# Reading a nanobody interface one edit at a time

## The starting design

The starting design is a nanobody (VHH) modelled against an LpdD-like chaperone-like domain-containing protein from Bilophila. The target sequence may represent one domain of that protein.

Target: MIGDATLTRLVRGKEIVLNARRQGGDCLLSVTGGDAPHIGAAALCADGEIRRLDRNGHREGELAAELAERAASKLGCCVCAVCGIHFDGISRAEIASVVAAVRDMADTWLGSASHH

Starting nanobody: EVKLVESGGGLVQPGGSLRLSCAASGGDGIIARMGWYRQTPGKQRDLVADIGYSGSINYGDSVKGRFTISRDNTKNTVYLQMNSLKPEDTAVYYCARFRLRQRPGPRPTPAYWGQGTQVTVSS

Predicted complex (target, then binder):
Amino acid sequence: MIGDATLTRLVRGKEIVLNARRQGGDCLLSVTGGDAPHIGAAALCADGEIRRLDRNGHREGELAAELAERAASKLGCCVCAVCGIHFDGISRAEIASVVAAVRDMADTWLGSASHH
Amino acid sequence: EVKLVESGGGLVQPGGSLRLSCAASGGDGIIARMGWYRQTPGKQRDLVADIGYSGSINYGDSVKGRFTISRDNTKNTVYLQMNSLKPEDTAVYYCARFRLRQRPGPRPTPAYWGQGTQVTVSS
């Protein structure tokens, strides 16, 4: 069964942390890090719908929605995902590295002994 | 409540192409997973294709390589590009959306359906 987890990756020498916490049958998912960890966007996947709130540009909101949908599909539950990652002067290649690291952590978390 | 509206059906010759659209309206959320099923008279609805917000896709075996599903998350719309159409593709095509389950079980089945659009492939 997929349970609580805390995973960390390094990008540009800074931590990006994925934290997953079960809340009854549902799940809270937090992804944050970089030079200025914060809350940039949130997404709720429930009852086959995604609802999204963005503070920043659409990239964090898209990532939050992606993670919420992936986790909800795997777990069969409601998932709220919150993303807030900031790096000063980040390049396009570095953004791709951040997204890849987050996806890798999600893959690792959701890949632990679960069947579809 | 959310409504599913199909469009793009019609009559086409074998080897031809059609593009189906399904727009979700009436709600304020993005639908997590949507897709297409088809039905011929006297038979159950069969999966054609479905696609999730994250981009994950399932195809029915008989349409792999000929049909392509895609979605526009900003419009809550899915598309089905149907190429190399055959007479056996003749059916009513239904847009469908899924509800996620809270506990483990068989793959989710669609929870909501559109009205259907007829696709007819004949010379």

Every statement about binding comes from a computed assessment of a modelled structure, with nothing measured. Numbering is sequential along each chain and follows no antibody scheme.

The nanobody sits where a target strand lies beside a helix. In CDR1, Ile30 and Ala32 form backbone-to-backbone hydrogen bonds with target Ile50 and Gly48, respectively. In CDR2, Tyr53 rests against both strand and helix, while Ser54 hydrogen-bonds to target Glu69 and leans on target Arg70. In CDR3, Arg97 forms a salt bridge with target Glu49, and Leu100 meets target Ala72. This design is the first running best.

## Leu100→Ile

Leu100 in CDR3 lies against Ala72 of the target helix. With isoleucine there, predicted binding is essentially unchanged, and leucine stays. Isoleucine keeps that contact and also reaches target Gly48, so the two similarly sized hydrophobic side chains seem interchangeable.

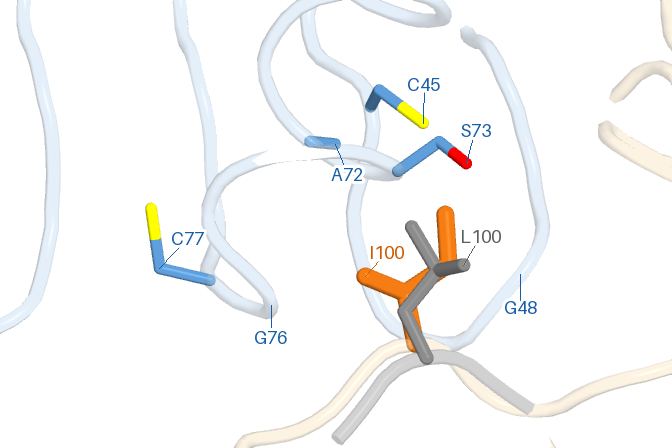
Leu100→Ile is shown with the old side chain in gray, the new one in orange, and target residues, including Gly48 and Ala72, in blue. In every panel, a dashed line is a polar contact in that particular model; the discussion ignores those that don't recur across predictions.

## Tyr53→Lys

Tyr53 in CDR2 covers target Ile50, Ala65, Glu66 and Glu69 and hydrogen-bonds to target Arg52. The lysine variant is predicted to bind far more weakly and is dropped. It has no reliable modelled placement. A positive charge near glutamates may look attractive, but a thin, flexible chain probably cannot replace the ring's broad surface.

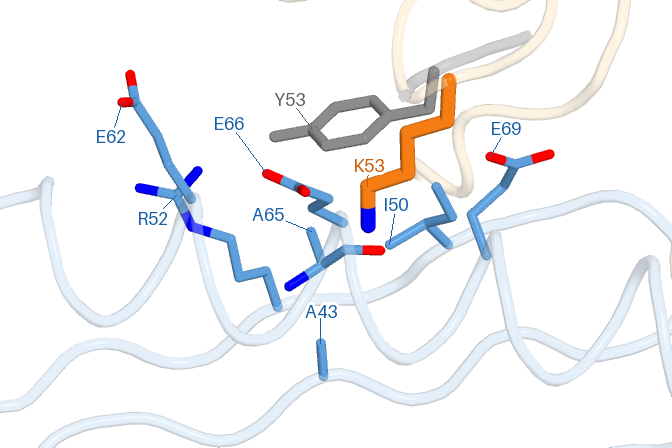
Tyr53→Lys is laid onto the earlier design's pose, near target Ile50, Arg52, Ala65, Glu66 and Glu69.

## Phe98→His

Phe98 in CDR3 only grazes Gly48 in a target loop. Histidine leaves predicted affinity about the same, so the running best stands. The contact remains marginal, which may explain why a more polar ring is tolerated.

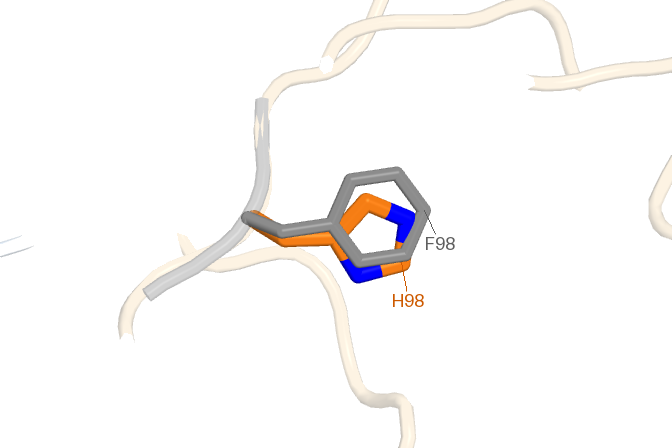
Phe98→His is shown with no target residue close enough to draw.

## Gly29→Gln

Gly29 in CDR1 skims Glu49, Ile50 and Arg51 along the target strand. Glutamine is predicted to diminish binding and is not kept. The variant's pose is uncertain, but a side chain here might crowd the strand or disturb a loop shape that needs glycine's flexibility.

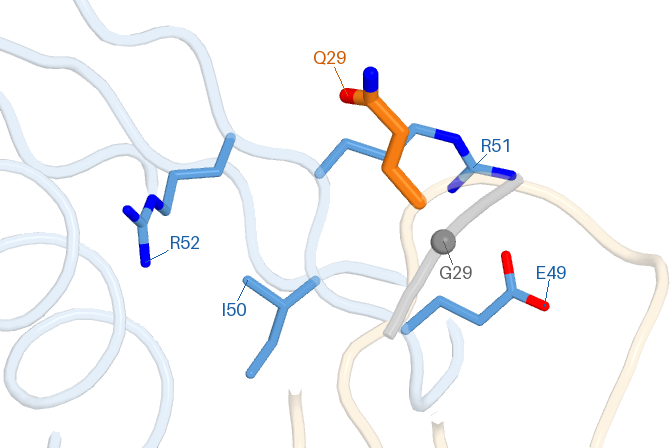
Gly29→Gln is overlaid on the earlier design's pose beside target Glu49, Ile50, Arg51 and Arg52.

## Gly52→Ser

The nanobody's Gly52, in CDR2, makes only glancing contact with target Glu69. Serine is expected to enhance affinity, and this variant becomes the running best. Its contact with the glutamate is equally faint, so contacts do not explain the gain. Serine may steady the loop that presents Tyr53 and Ser54.

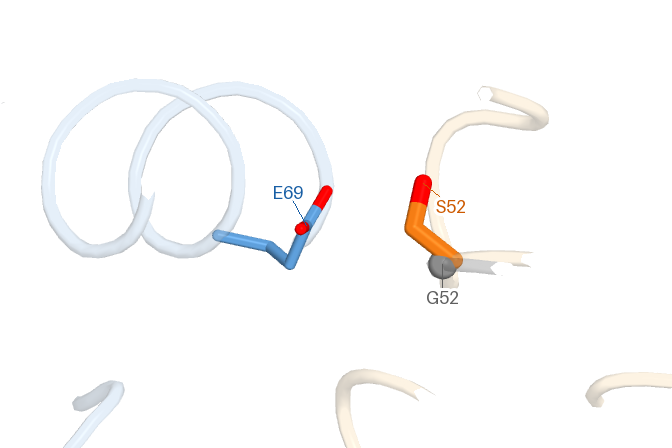
Gly52→Ser appears beside target Glu69.

## Thr109→Glu

Thr109 in CDR3 has no lasting contact with the target. Predicted binding is much the same with glutamate, and threonine remains. The new side chain also finds no steady partner, so its charge presumably matters little to the interface.

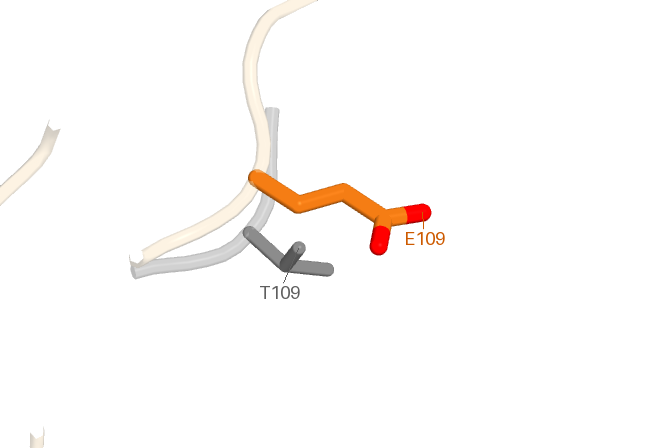
Thr109→Glu is shown with no target residue near enough to include.

## Arg97→Lys

Arg97 in CDR3 rests against target Glu49 and forms a salt bridge with it. Lysine is predicted to boost binding and joins Ser52 in the running best. It preserves both interactions, hydrogen-bonds to the backbone of target Asp47, and contacts target Gly48. Its compact charged tip may fit this loop better than arginine's wide, flat one.

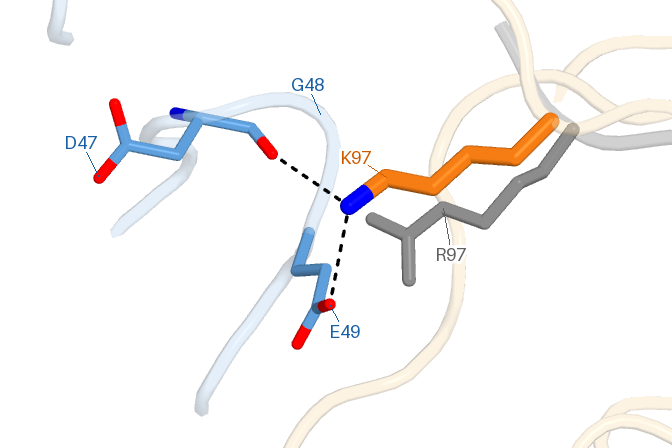
Arg97→Lys is shown with target Asp47, Gly48 and Glu49.

## Tyr53→Gly

In the running best, Tyr53 still spans target Ile50, Ala65, Glu66 and Glu69. Predicted affinity is far lower with glycine, so tyrosine stays. No dependable pose emerges. Together with the lysine variant, this suggests that the ring anchors CDR2 between the target's strand and helix.

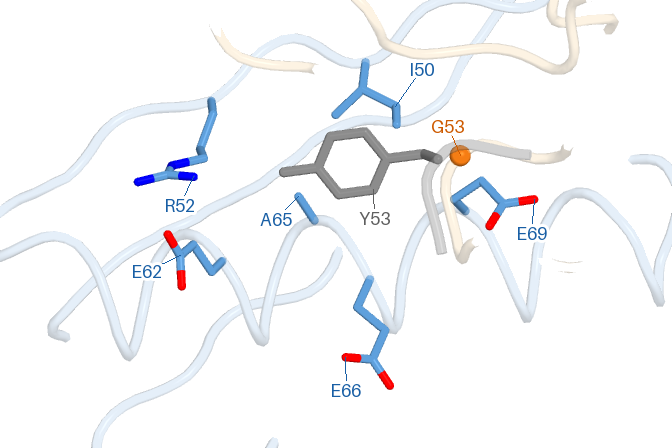
Tyr53→Gly is laid onto the earlier design's pose, near target Ile50, Ala65, Glu66 and Glu69.

## Ser52→Phe

Ser52 in CDR2 just brushes target Glu69. With phenylalanine, predicted binding is reduced, and serine is retained. The ring lies against target Glu69 and Ser73, and the nanobody's Leu100 gains contact with target Cys45. These additions may come at the cost of pressing a bulky hydrophobic group onto polar residues.

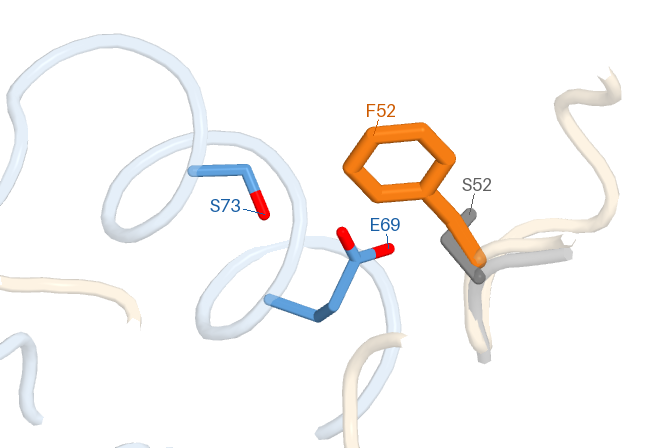
Ser52→Phe appears next to target Glu69 and Ser73.

## Ile31→Pro

Ile31 sits between the two backbone-bonding residues of CDR1 and lightly touches target Gly48 and Glu49. Proline is expected to reduce affinity and is set aside. It grazes only target Gly48. The nanobody's Lys97 loses its hydrogen bond to target Asp47, and both Lys97 and Leu100 lose their packing against target Gly48. Proline's constrained backbone may shift how the nanobody meets this target loop.

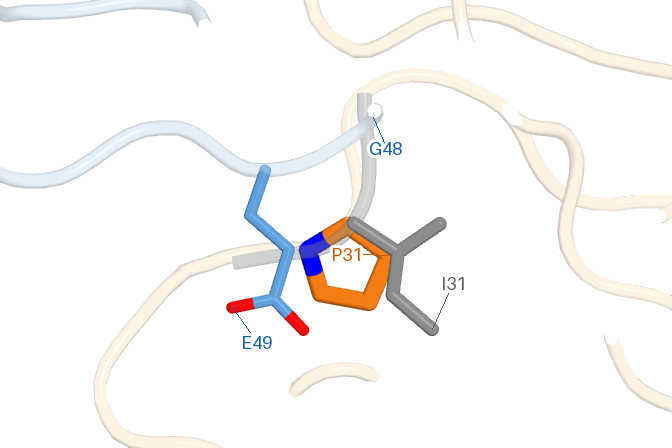
Ile31→Pro is shown beside target Gly48 and Glu49.

## Gly29→Phe

This edit puts an aromatic ring where Gly29 of CDR1 passes target Glu49, Ile50 and Arg51. The variant is predicted to bind much more weakly, leaving the running best in place. It cannot be positioned with confidence. As with glutamine, a lack of room or a need for glycine's backbone freedom is plausible.

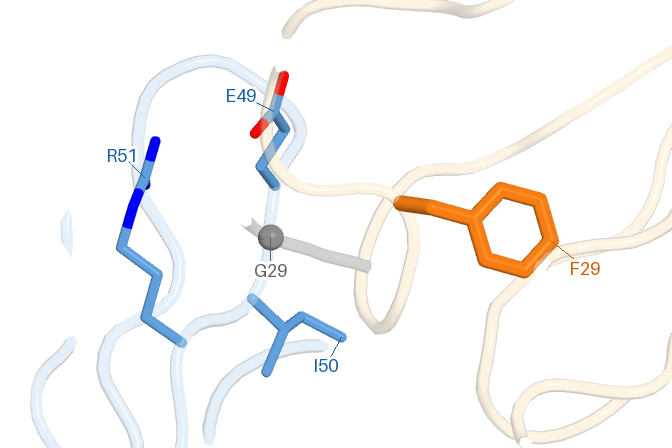
Gly29→Phe is overlaid on the earlier design's pose beside target Glu49, Ile50 and Arg51.

## Arg101→Pro

Arg101 in CDR3 scarcely reaches target Gly76. Predicted binding is improved with proline, which is carried forward alongside Ser52 and Lys97. Pro101 only skims target Ser73, Gly76 and Cys77, but the nanobody's Pro104 now settles against target Leu75. Meanwhile, Lys97 gives up its contacts with target Asp47 and Gly48. Proline may hold CDR3 in a shape that suits the end of the target helix.

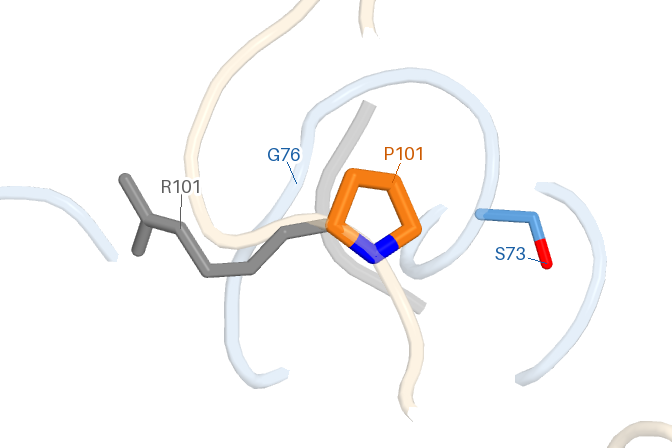
Arg101→Pro is shown with target Ser73 and Gly76.

## Phe98→Thr

Phe98 in CDR3 still makes minimal contact with target Gly48. Threonine is predicted to diminish binding and is not adopted. It grazes the same residue, but the nanobody's Pro104 loses its contact with target Leu75. Since histidine is tolerated in an earlier background, a ring here may help support the shape of CDR3.

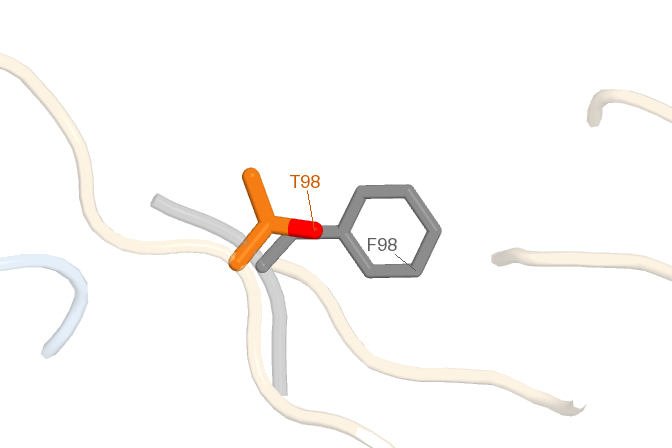
Phe98→Thr is shown without target residues, as none lies close enough.

## Leu100→Phe

Leu100 in CDR3 now rests on target Gly48. Phenylalanine gives lower predicted affinity, so leucine is kept. The ring touches target Cys45, Gly48, Ala72 and Ser73, yet wider contact need not mean a better fit. Given the neutral isoleucine variant, this site probably suits a medium-sized aliphatic group.

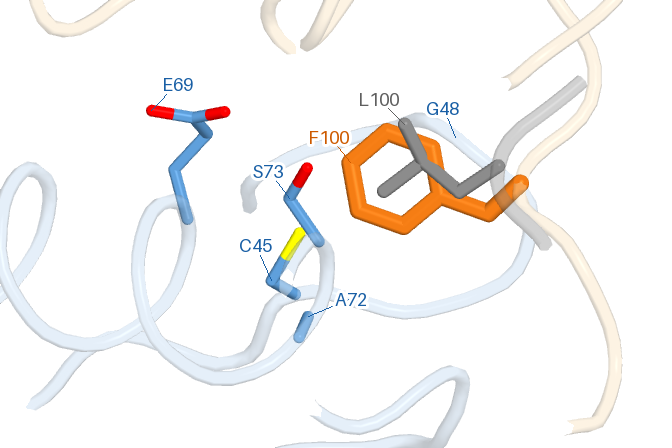
Leu100→Phe appears among target Cys45, Gly48, Glu69, Ala72 and Ser73.

## Lys97→Asn

Lys97 in CDR3 lies against target Glu49 and pairs with its charge. The asparagine variant is predicted to bind more weakly and is discarded. Short and neutral, Asn97 makes no stable target contact. In CDR1, Asp28 gains packing against target Arg51 and Gly29 gains a backbone hydrogen bond to target Glu49, but these apparently do not make up for the lost salt bridge.

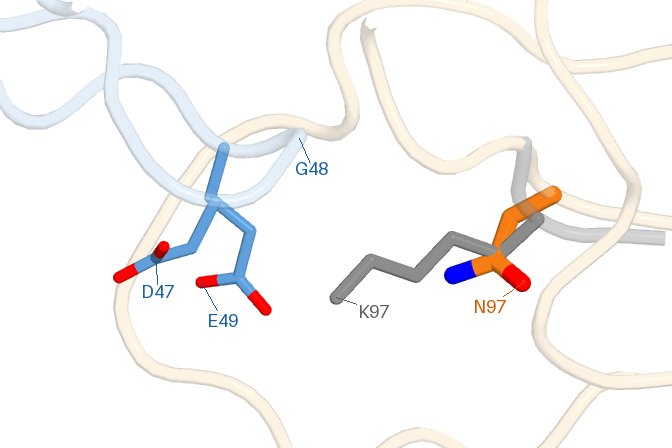
Lys97→Asn is shown near target Asp47, Gly48 and Glu49.

## Lys97→Arg

This edit restores the starting residue where Lys97 packs and pairs with target Glu49. The reversal is expected to reduce affinity, so lysine stays. Arginine keeps the salt bridge without the packing, while the nanobody's Ala32 gains contact with target Ile50. The predictions prefer lysine both with and without Pro101, suggesting that shape matters as well as charge.

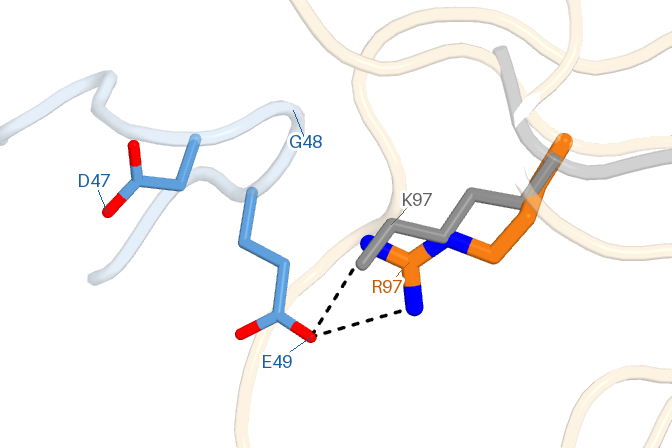
Lys97→Arg appears beside target Asp47, Gly48 and Glu49.

## Ile30→His

Ile30 in CDR1 shares a backbone hydrogen bond with target Ile50. Predicted binding is reduced with histidine, and isoleucine remains. His30 keeps the bond and adds packing against the same residue, so the contacts leave the loss unexplained. Isoleucine's branched side chain may better support an extended backbone.

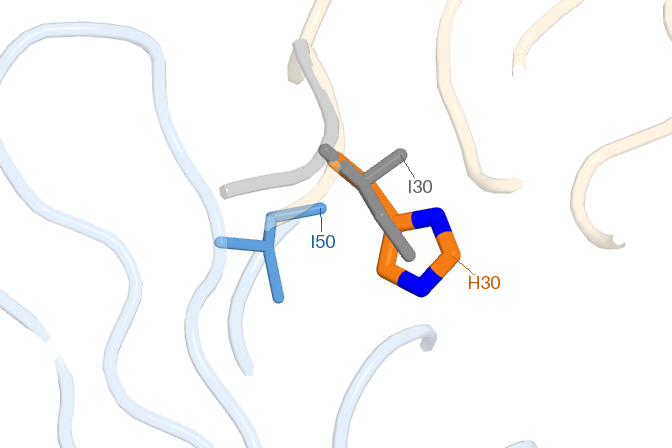
Ile30→His is shown next to target Ile50.

## Gly52→Ser/Arg97→Lys/Arg101→Pro

The overall best design carries these three edits and is predicted to bind far more tightly than the start.

Final nanobody: EVKLVESGGGLVQPGGSLRLSCAASGGDGIIARMGWYRQTPGKQRDLVADISYSGSINYGDSVKGRFTISRDNTKNTVYLQMNSLKPEDTAVYYCAKFRLPQRPGPRPTPAYWGQGTQVTVSS

Its interface is modelled with confidence and retains the CDR1 backbone bonds. The nanobody's Asp28 also forms a salt bridge with target Arg51, although it sits near the like charge of target Glu49.

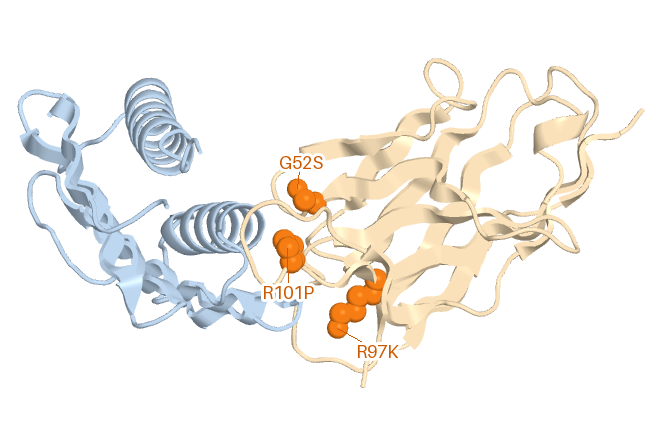
The whole final complex is shown with the target in pale blue, the nanobody in pale orange, and side chains that differ from the start as orange spheres.

## What this target wants from a binder

The predictions favor a binder whose Ile30 and Ala32 backbones pair with target Ile50 and Gly48. They favor tyrosine at binder position 53 to span strand and helix, with Ser54 hydrogen-bonding to target Glu69, and lysine at binder position 97 to meet target Glu49. In CDR3, a medium aliphatic side chain suits position 100, and Pro104 reaches target Leu75.

Binder residues that hardly touch the target also count, probably through loop shape. The preferred choices are glycine at 29, isoleucine at 31, serine at 52, a ring at 98 and proline at 101.

On the binder, the predictions argue against losing the ring at 53 or adding bulk at 29 above all. They also disfavor phenylalanine at 52 or 100, histidine at 30, proline at 31, threonine at 98, and asparagine or arginine at 97, even where those edits add contacts.